# Editing a minibinder against an acyl-CoA thioesterase

The target is an acyl-CoA thioesterase from Balneolaceae, a type of enzyme that hydrolyses acyl-CoA thioesters.

Target sequence: MYRPEYDPDIFFHWKTLSVRFRDLDPLNHVNNSVFNTYFEEARIDFIHHVPEMKASMNEGKSFILAHLEMDYVSPVYSGERVIVGSSMKELGNSSVKGIQALYTESTKKLNAVCETTGVWFDLQRNRPARLPEISNPGQYLFKMNKNG

Starting binder, 66 residues: SKFGSVTFDFSQDGDHMTLDVRYEGFDISPDEQAEARRRTKAAHERELRNFLGFPVEVNVTVVPPQ

Backbone model:
């Protein structure tokens, strides 16, 4: 999976999260399952910054993850904050492919990467739905390959 | 270097929905594997039922490093 070095311009959305005391295992490492929670919180926040998606969610629609792949690269330790970059890789008619990376805020060290496929879903009818028309969709795209 | 990976695959067969979660390559003890299976299954089943309004079967597989 692609492992972007930190660059503030490669992701549309950034979410800062604090490592909570309850997130640590007995050896003071962040539990690996907690990285999934950090990525999920960032995705939810990102969706709320896309006005058309936010409006459509109020009508009983939302993403269901059809696929997620996550690679754990390095640990995060007690007392750290993390930053999660999120962008779209590909915007389809009823689906979005997303890319995310999680960095230690202080060092900008890459801790984990995540790629997703979300399907827009009508929760009342229990079936896929077309995404709303999104203004200027290019703004949400990941800036791949700018530095290599 | 990489500690491990996780894959989620969501599928639907009629009204039956399943989430398959696969952990690969983590260097963790058998006790930690059992805990990961239990915690992941319980959390996702609860969250998905609350979000969707119907149950989703969650299956968790842990594949240790070779």
């Amino acid at each position: 999976m692609y492992r972007p070095e930190y660059d503030p311009d490669i992701f549309f959305h950034w979410k800062t999260l604090s490592v909570r005391f309850r997130d640590l295992d007995p050896l003071n490492h962040v539990n690996n399952s907690v990285f999934n929670t950090y990525f999920e919180e960032a995705r939810i926040d990102f969706i709320h910054h896309v006005p058309e998606m936010k409006a459509s969610m109020n009508e009983g629609k939302s993403f269901i993850l059809a696929h997620l792949e996550m690679d754990y690269v390095s640990p995060v330790y007690s007392g750290e904050r993390v930053i999660v970059g999120s962008s779209m890789k590909e915007l389809g008619n009823s689906s979005v492919k997303g890319i995310q990376a999680l960095y230690t805020e202080s060092t900008k060290k890459l801790n984990a990467v995540c790629e997703t496929t979300g399907v827009w879903f009508d929760l009342q009818r229990n079936r896929p739905a077309r995404l709303p028309e999104i203004s200027n969709p290019g703004q949400y795209l990941f800036k791949m390959n700018k530095n290599g | 270097s990489k500690f491990g990976s996780v894959t989620f695959d969501f599928s639907q067969d009629g009204d039956h929905m399943t989430l398959d979660v696969r952990y690969e390559g983590f260097d963790i003890s058998p006790d930690e594997q059992a805990e990961a299976r239990r915690r992941t299954k319980a959390a996702h089943e609860r969250e998905l039922r609350n979000f969707l309004g119907f149950p989703v079967e969650v299956n968790v597989t842990v594949v240790p490093p070779q």

The site centres on a target strand running from S62 to Y72, with neighbouring loops and a helical surface bearing N32, N36 and E40. The binder's first strand pairs with that target strand through backbone hydrogen bonds.

All structures and binding changes here are computed predictions, not experimental observations. Each trial edits the best binder so far, called the reference, and is compared with it.

## Trial 1: F to S at position 3

Binder F3 lies against target Y72, V73, S74 and P75. How is the serine variant predicted to fare against the reference?

Result: It fares worse. No reliable bound arrangement emerges, but serine is probably too small and polar to replace the ring.

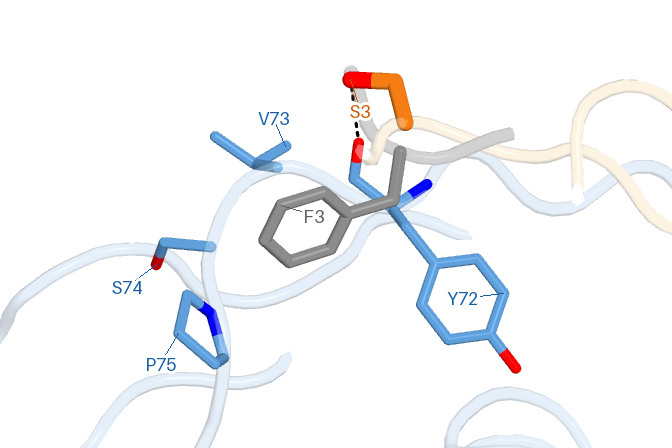
F to S at position 3, with the old side chain gray, the new one orange, and target Y72, V73, S74 and P75 blue. Only one of the repeated predictions is pictured each time, with dashes for its possible hydrogen bonds; a bond that most other predictions lack is treated as absent in the text.

## Trial 2: F to W at position 10, F to S at position 51

Binder F10 rests on target I64 and A66, and binder F51 on target S62. Does predicted binding survive these edits intact?

Result: No, it weakens. The binder cannot be placed with confidence. Tryptophan may crowd the strand, or serine may remove useful nonpolar surface.

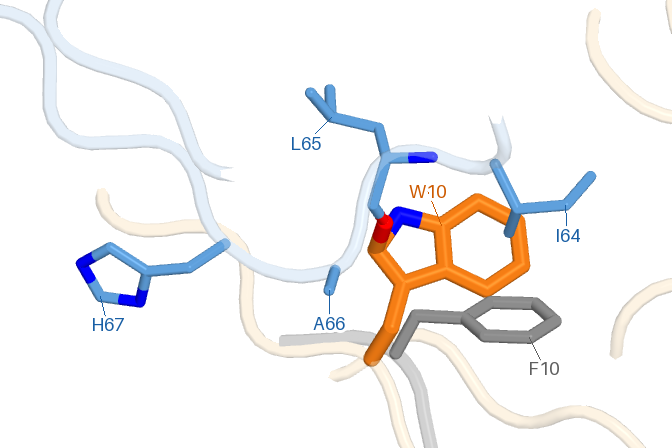
F to W at position 10, beside target I64 through H67.

## Trial 3: F to M at position 8

Binder F8 touches target N36 and L68. Does methionine make this a better binder in the model?

Result: Yes, it does, and the variant becomes the reference. M8 keeps the backbone pairing and side-chain contact with target L68 but leaves N36. Binder V6 and Y23 reach target N32, while binder E47 moves away from target E40 and binder L52 from target I64. A flexible side chain may let the binder settle more comfortably.

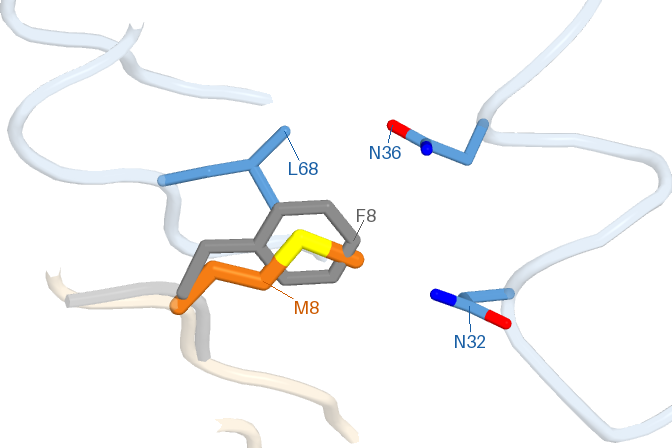
F to M at position 8, with target N32, N36 and L68.

## Trial 4: V to F at position 6, D to N at position 9

Binder V6 touches target N32 and pairs with the M70 backbone; binder D9 hydrogen-bonds to target H67. Where does this variant stand in predicted binding?

Result: Behind the reference. F6 contacts target L68 and M70, but N9 only grazes target A66 and H67. Either the lost hydrogen bond or the added bulk could be responsible.

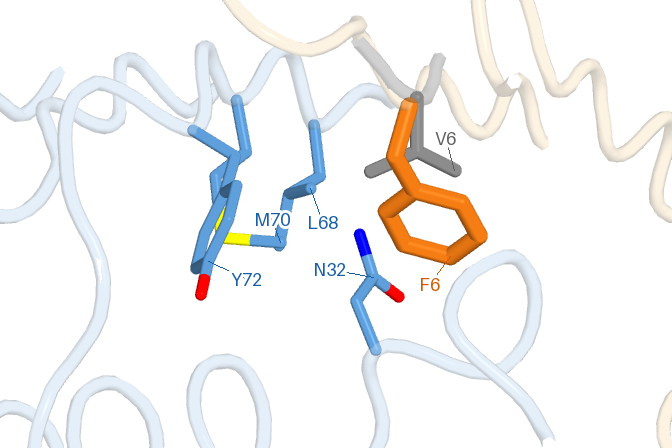
V to F at position 6, near target N32, L68, M70 and Y72.

## Trial 5: F to S at position 3, V to K at position 6

Binder F3 covers target Y72 through P75, and binder V6 meets target N32 and M70. How does this variant fare in the model?

Result: It fares worse. S3 hydrogen-bonds to target R3, and K6 keeps only the backbone pairing with target M70. Losing the ring probably contributes, since that edit alone hurts in trial 1.

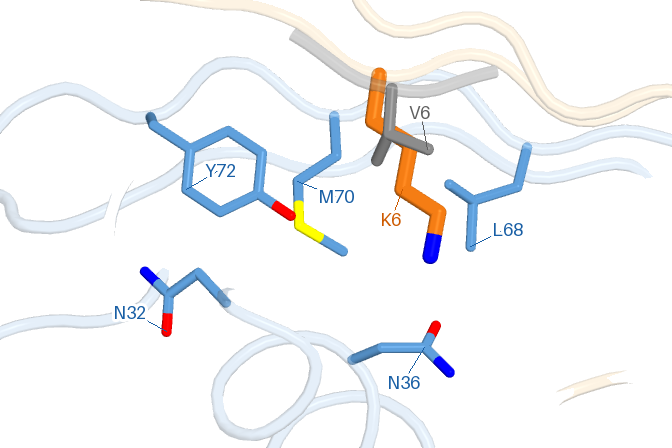
V to K at position 6, near target N32, N36, L68, M70 and Y72.

## Trial 6: F to K at position 51

In the binder's helix, F51 now leans on target I64 and L123. Is binding expected to survive this edit intact?

Result: Yes, about unchanged, and the reference stays. K51 forms a salt bridge with target E40, but binder E47 also approaches that negative charge. Attraction and repulsion may roughly cancel.

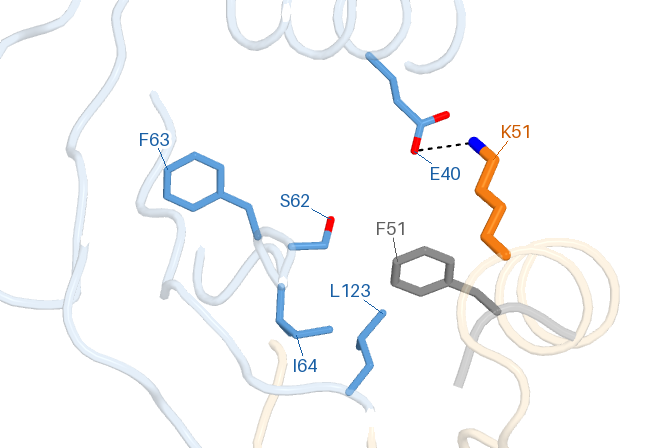
F to K at position 51, with target E40, S62, F63, I64 and L123.

## Trial 7: Y to F at position 23, A to E at position 43

Y23, on the binder's second strand, touches target N32; A43, in its helix, has no lasting contact. Do these edits make a better predicted binder?

Result: Yes, they do, and both carry forward. F23 meets target V30, and E43 hydrogen-bonds to target N31. Binder E35 and A36 reach target L27 and V30, respectively. Closer engagement of this loop likely helps, though neither edit can be credited alone.

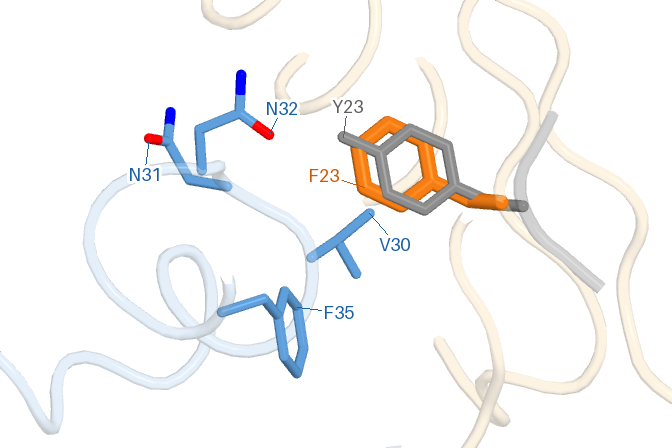
Y to F at position 23, beside target V30, N31, N32 and F35.

## Trial 8: K to R at position 2, M to L at position 8

Binder K2, in the opening loop, brushes target Y72, while binder M8 sits against target L68. Where does the model place this variant?

Result: Behind the reference. R2 finds no stable partner, and L8 keeps the same interactions with target L68. The contacts do not explain the decline.

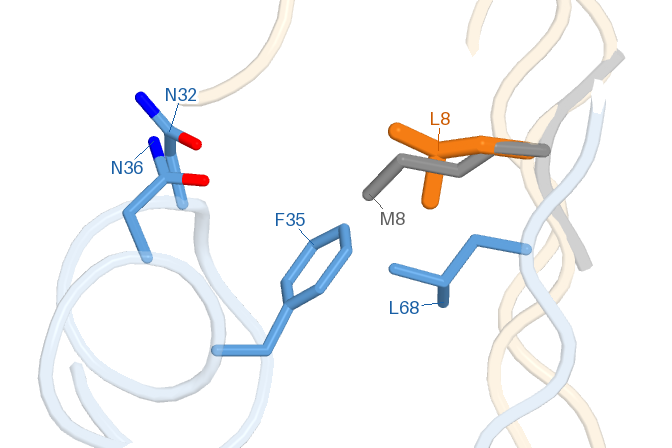
M to L at position 8, with target N32, F35, N36 and L68.

## Trial 9: G to N at position 4, R to H at position 39

Binder G4 pairs with the backbone of target Y72, and R39, in the binder's helix, hydrogen-bonds to target N28. How is this variant expected to fare?

Result: It fares far worse. N4 keeps the pairing and presses against target Y72, but H39 has no steady partner, and binder contacts with target L27 and V30 fall away. Arginine may secure that loop, or position 4 may have little room for a side chain.

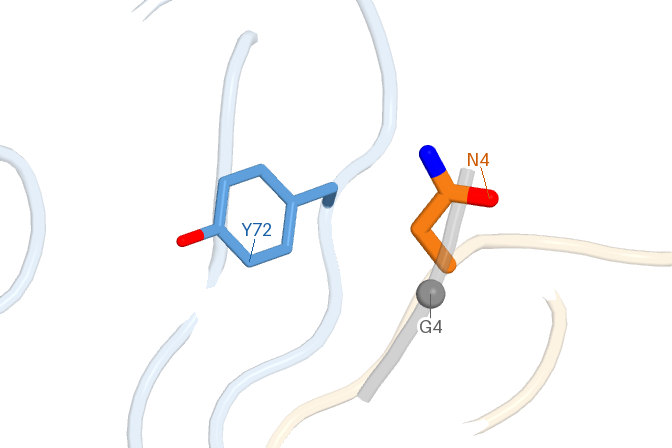
G to N at position 4, beside target Y72.

## Trial 10: F to H at position 3, D to V at position 9

Binder F3 contacts target Y72, S74 and P75, and binder D9 hydrogen-bonds to target H67. Does modelled binding come through these edits intact?

Result: No, it weakens greatly, and the bound structure is uncertain. Histidine is more polar than phenylalanine, and valine's side chain cannot hydrogen-bond, so both edits may loosen the strand.

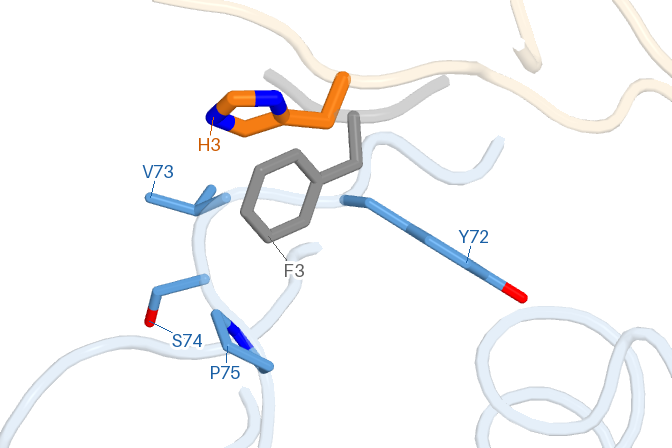
F to H at position 3, with target Y72 through P75.

## Trial 11: F to K at position 51, F to R at position 54

Binder F51 now only skims target S62, F63, I64 and L123; F54, in a binder loop, rests on target N126. Do these edits improve the binder's predicted grip?

Result: Yes, they do, and both enter the reference. K51 lies along target I64 and hydrogen-bonds to the F63 backbone, while R54 still touches target N126. Lysine's nonpolar stem and charged tip may suit this spot. However, lysine alone is neutral in trial 6, so the gain may depend on R54 or the intervening edits.

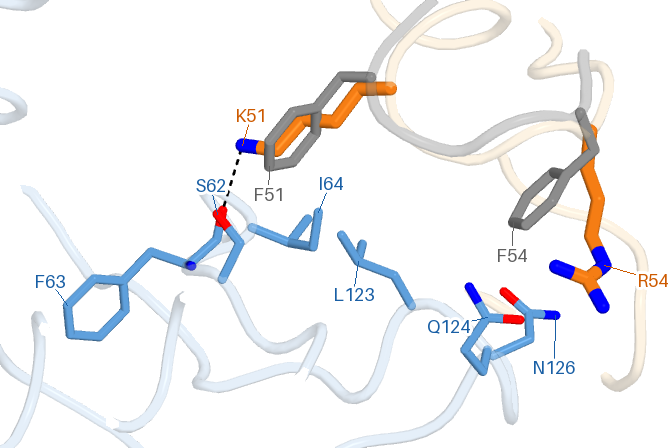
F to K at position 51 and F to R at position 54, near target S62, F63, I64, L123 and N126.

## Trial 12: A to L at position 36, E to K at position 47

Both positions are in the binder's helix, where A36 touches target V30 and E47 has no consistent contact. Where does this variant stand in computed binding?

Result: Ahead of the reference, which it replaces. L36 makes no lasting contact, but K47 forms a salt bridge with target E40. Reversing the charge near that acid is the likelier cause, although the edits are not tested separately.

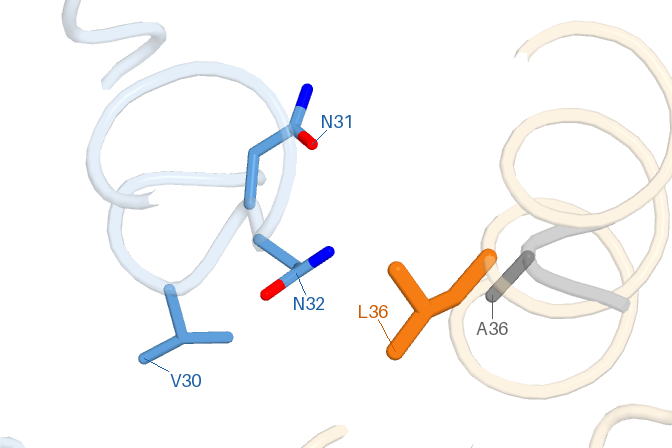
A to L at position 36, near target V30, N31 and N32.

## Trial 13: K to M at position 2, F to M at position 26

Binder K2 now forms a salt bridge with target D71, and F26, in a binder loop, touches target V30 and Y72. How does the prediction for this variant compare with the reference?

Result: It fares about equally and is not kept. M2 just brushes target Y72 and V73, while M26 meets target N32 and Y72. The salt bridge may be dispensable, or new contacts may offset its loss.

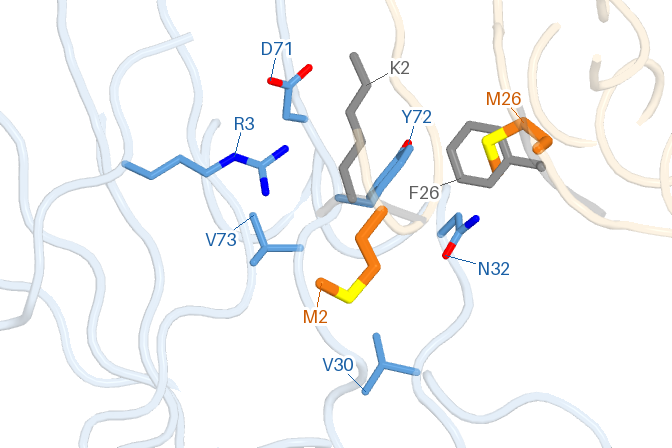
K to M at position 2 and F to M at position 26, with target V30, N32, D71, Y72 and V73.

## Trial 14: L to S at position 52

L52, in the binder's helix, nestles against target I64 and F121. Does predicted binding survive serine intact?

Result: No, it weakens sharply. S52 has no stable contact, and neighbouring binder K51 loses its hold on target F63 and I64. This single edit suggests that leucine is a hydrophobic anchor that also positions the helix.

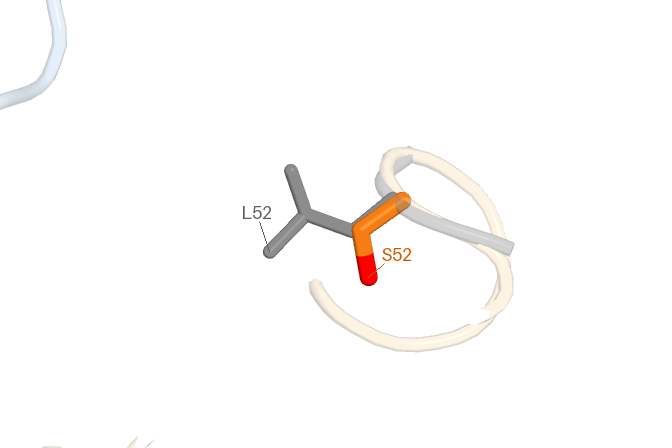
L to S at position 52, with the old binder overlaid on the new pose and no target residue near enough to draw.

## Trial 15: F to W at position 23, E to D at position 43

Binder F23 now contacts target N32, and binder E43 lightly touches target S33. Do these edits make a better binder in the model?

Result: No, it is much the same, so the reference stays. W23 spreads across target N32, S33 and Y72, while D43 lacks a steady partner. There appears to be room for a larger ring, but the pair brings no net benefit.

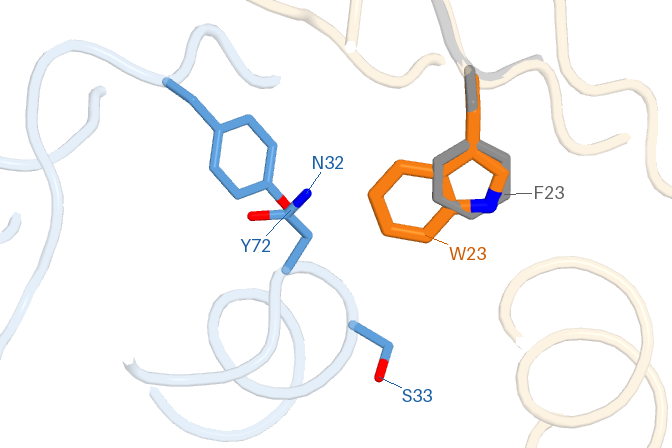
F to W at position 23, beside target N32, S33 and Y72.

## Trial 16: M to N at position 8, K to A at position 51

Binder M8 engages target H67 and L68; binder K51 hydrogen-bonds to target S62 and F63 and lies against I64. Where is this variant predicted to stand?

Result: Behind the reference. N8 still pairs with and touches target L68, but A51 only grazes target L123, and binder L52 loses target F121. A looser helix, a polar side chain at position 8, or both may be responsible.

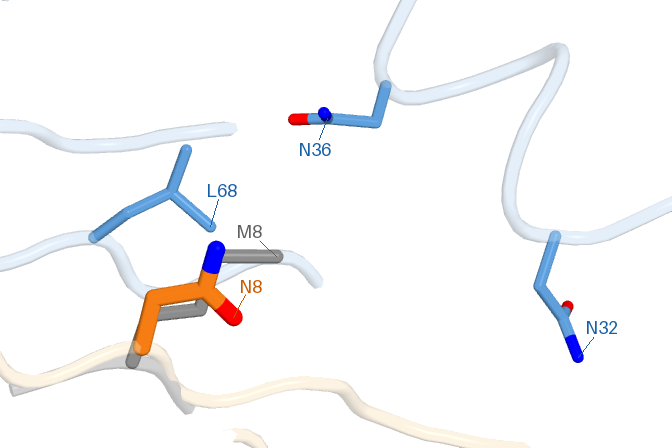
M to N at position 8, with target N32, N36 and L68.

## Trial 17: T to F at position 7, H to D at position 44

Binder T7 skims target H67, L68 and E69, and H44, in the binder's helix, has faint contact with target N32 and N36. How does this variant fare in computed binding?

Result: About equally, and neither edit carries forward. F7 rests on target E69, while D44 makes no regular contact. Both positions may be peripheral, though opposing effects could also cancel.

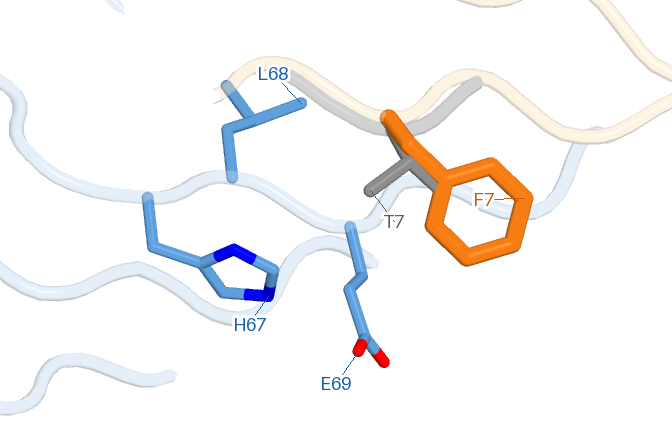
T to F at position 7, beside target H67, L68 and E69.

## Trial 18: F to L at position 10, R to M at position 39

Binder F10 sits on target I64 and A66, while binder R39 now scarcely reaches target N31. Does predicted binding survive these edits intact?

Result: Yes, essentially intact, and the reference stays. L10 keeps the backbone pairing and side-chain contact with target A66 but leaves I64; M39 has no steady partner. A smaller hydrophobic residue seems adequate at position 10, and arginine seems unnecessary at 39 in this reference.

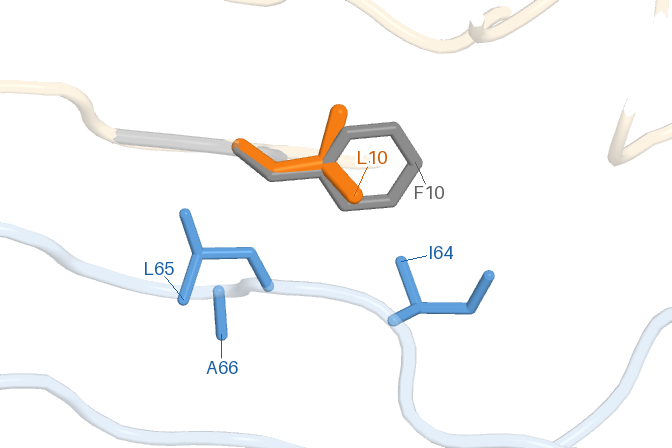
F to L at position 10, with target I64, L65 and A66.

## The resulting design

The best design is the variant from trial 12, predicted to bind far better than the start, with a confidently modelled interface. Its edits leave the binder with M8, F23, L36, E43, K47, K51 and R54.

Final sequence: SKFGSVTMDFSQDGDHMTLDVRFEGFDISPDEQAELRRRTKAEHERKLRNKLGRPVEVNVTVVPPQ

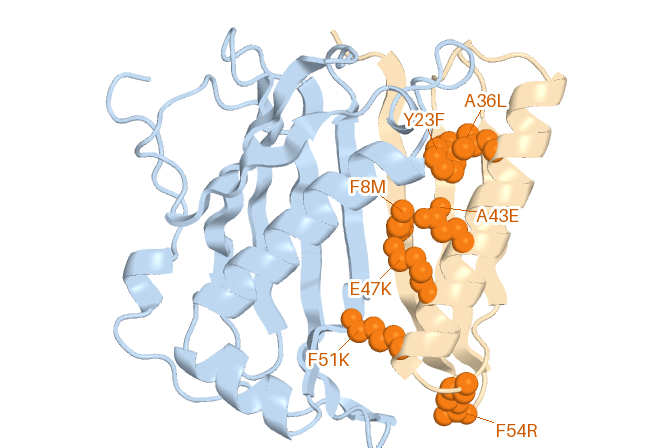
The whole final complex, with the target pale blue, the binder pale orange, and side chains that differ from the start as orange spheres.

## What this target wants from a binder

The predictions favor a binder strand whose backbone pairs with target A66, L68, M70 and Y72. Along it, they favor phenylalanine at position 3 against target Y72 through P75, flexible methionine at 8 against target L68, and phenylalanine or leucine at 10 against target A66. Binder G4, V6 and the hydrogen-bonding D9 are worth keeping, although they are only changed alongside other edits.

In the binder's helix, the predictions favor hydrophobic leucine at 52 against target I64 and F121. With less certainty, they favor a positive charge at 47 opposite target E40, and lysine at 51 reaching target S62 through I64. Elsewhere, an aromatic ring at 23 and a hydrophobic side chain at 26 cover the area around target V30, N32 and Y72.

The clearest thing to avoid is a small polar side chain at binder position 3 or 52. Phenylalanine at 8 is also less favored than methionine. Extra bulk is no sure route to better predicted binding: variants with larger rings at 6, 7, 10 or 23 at best match their reference.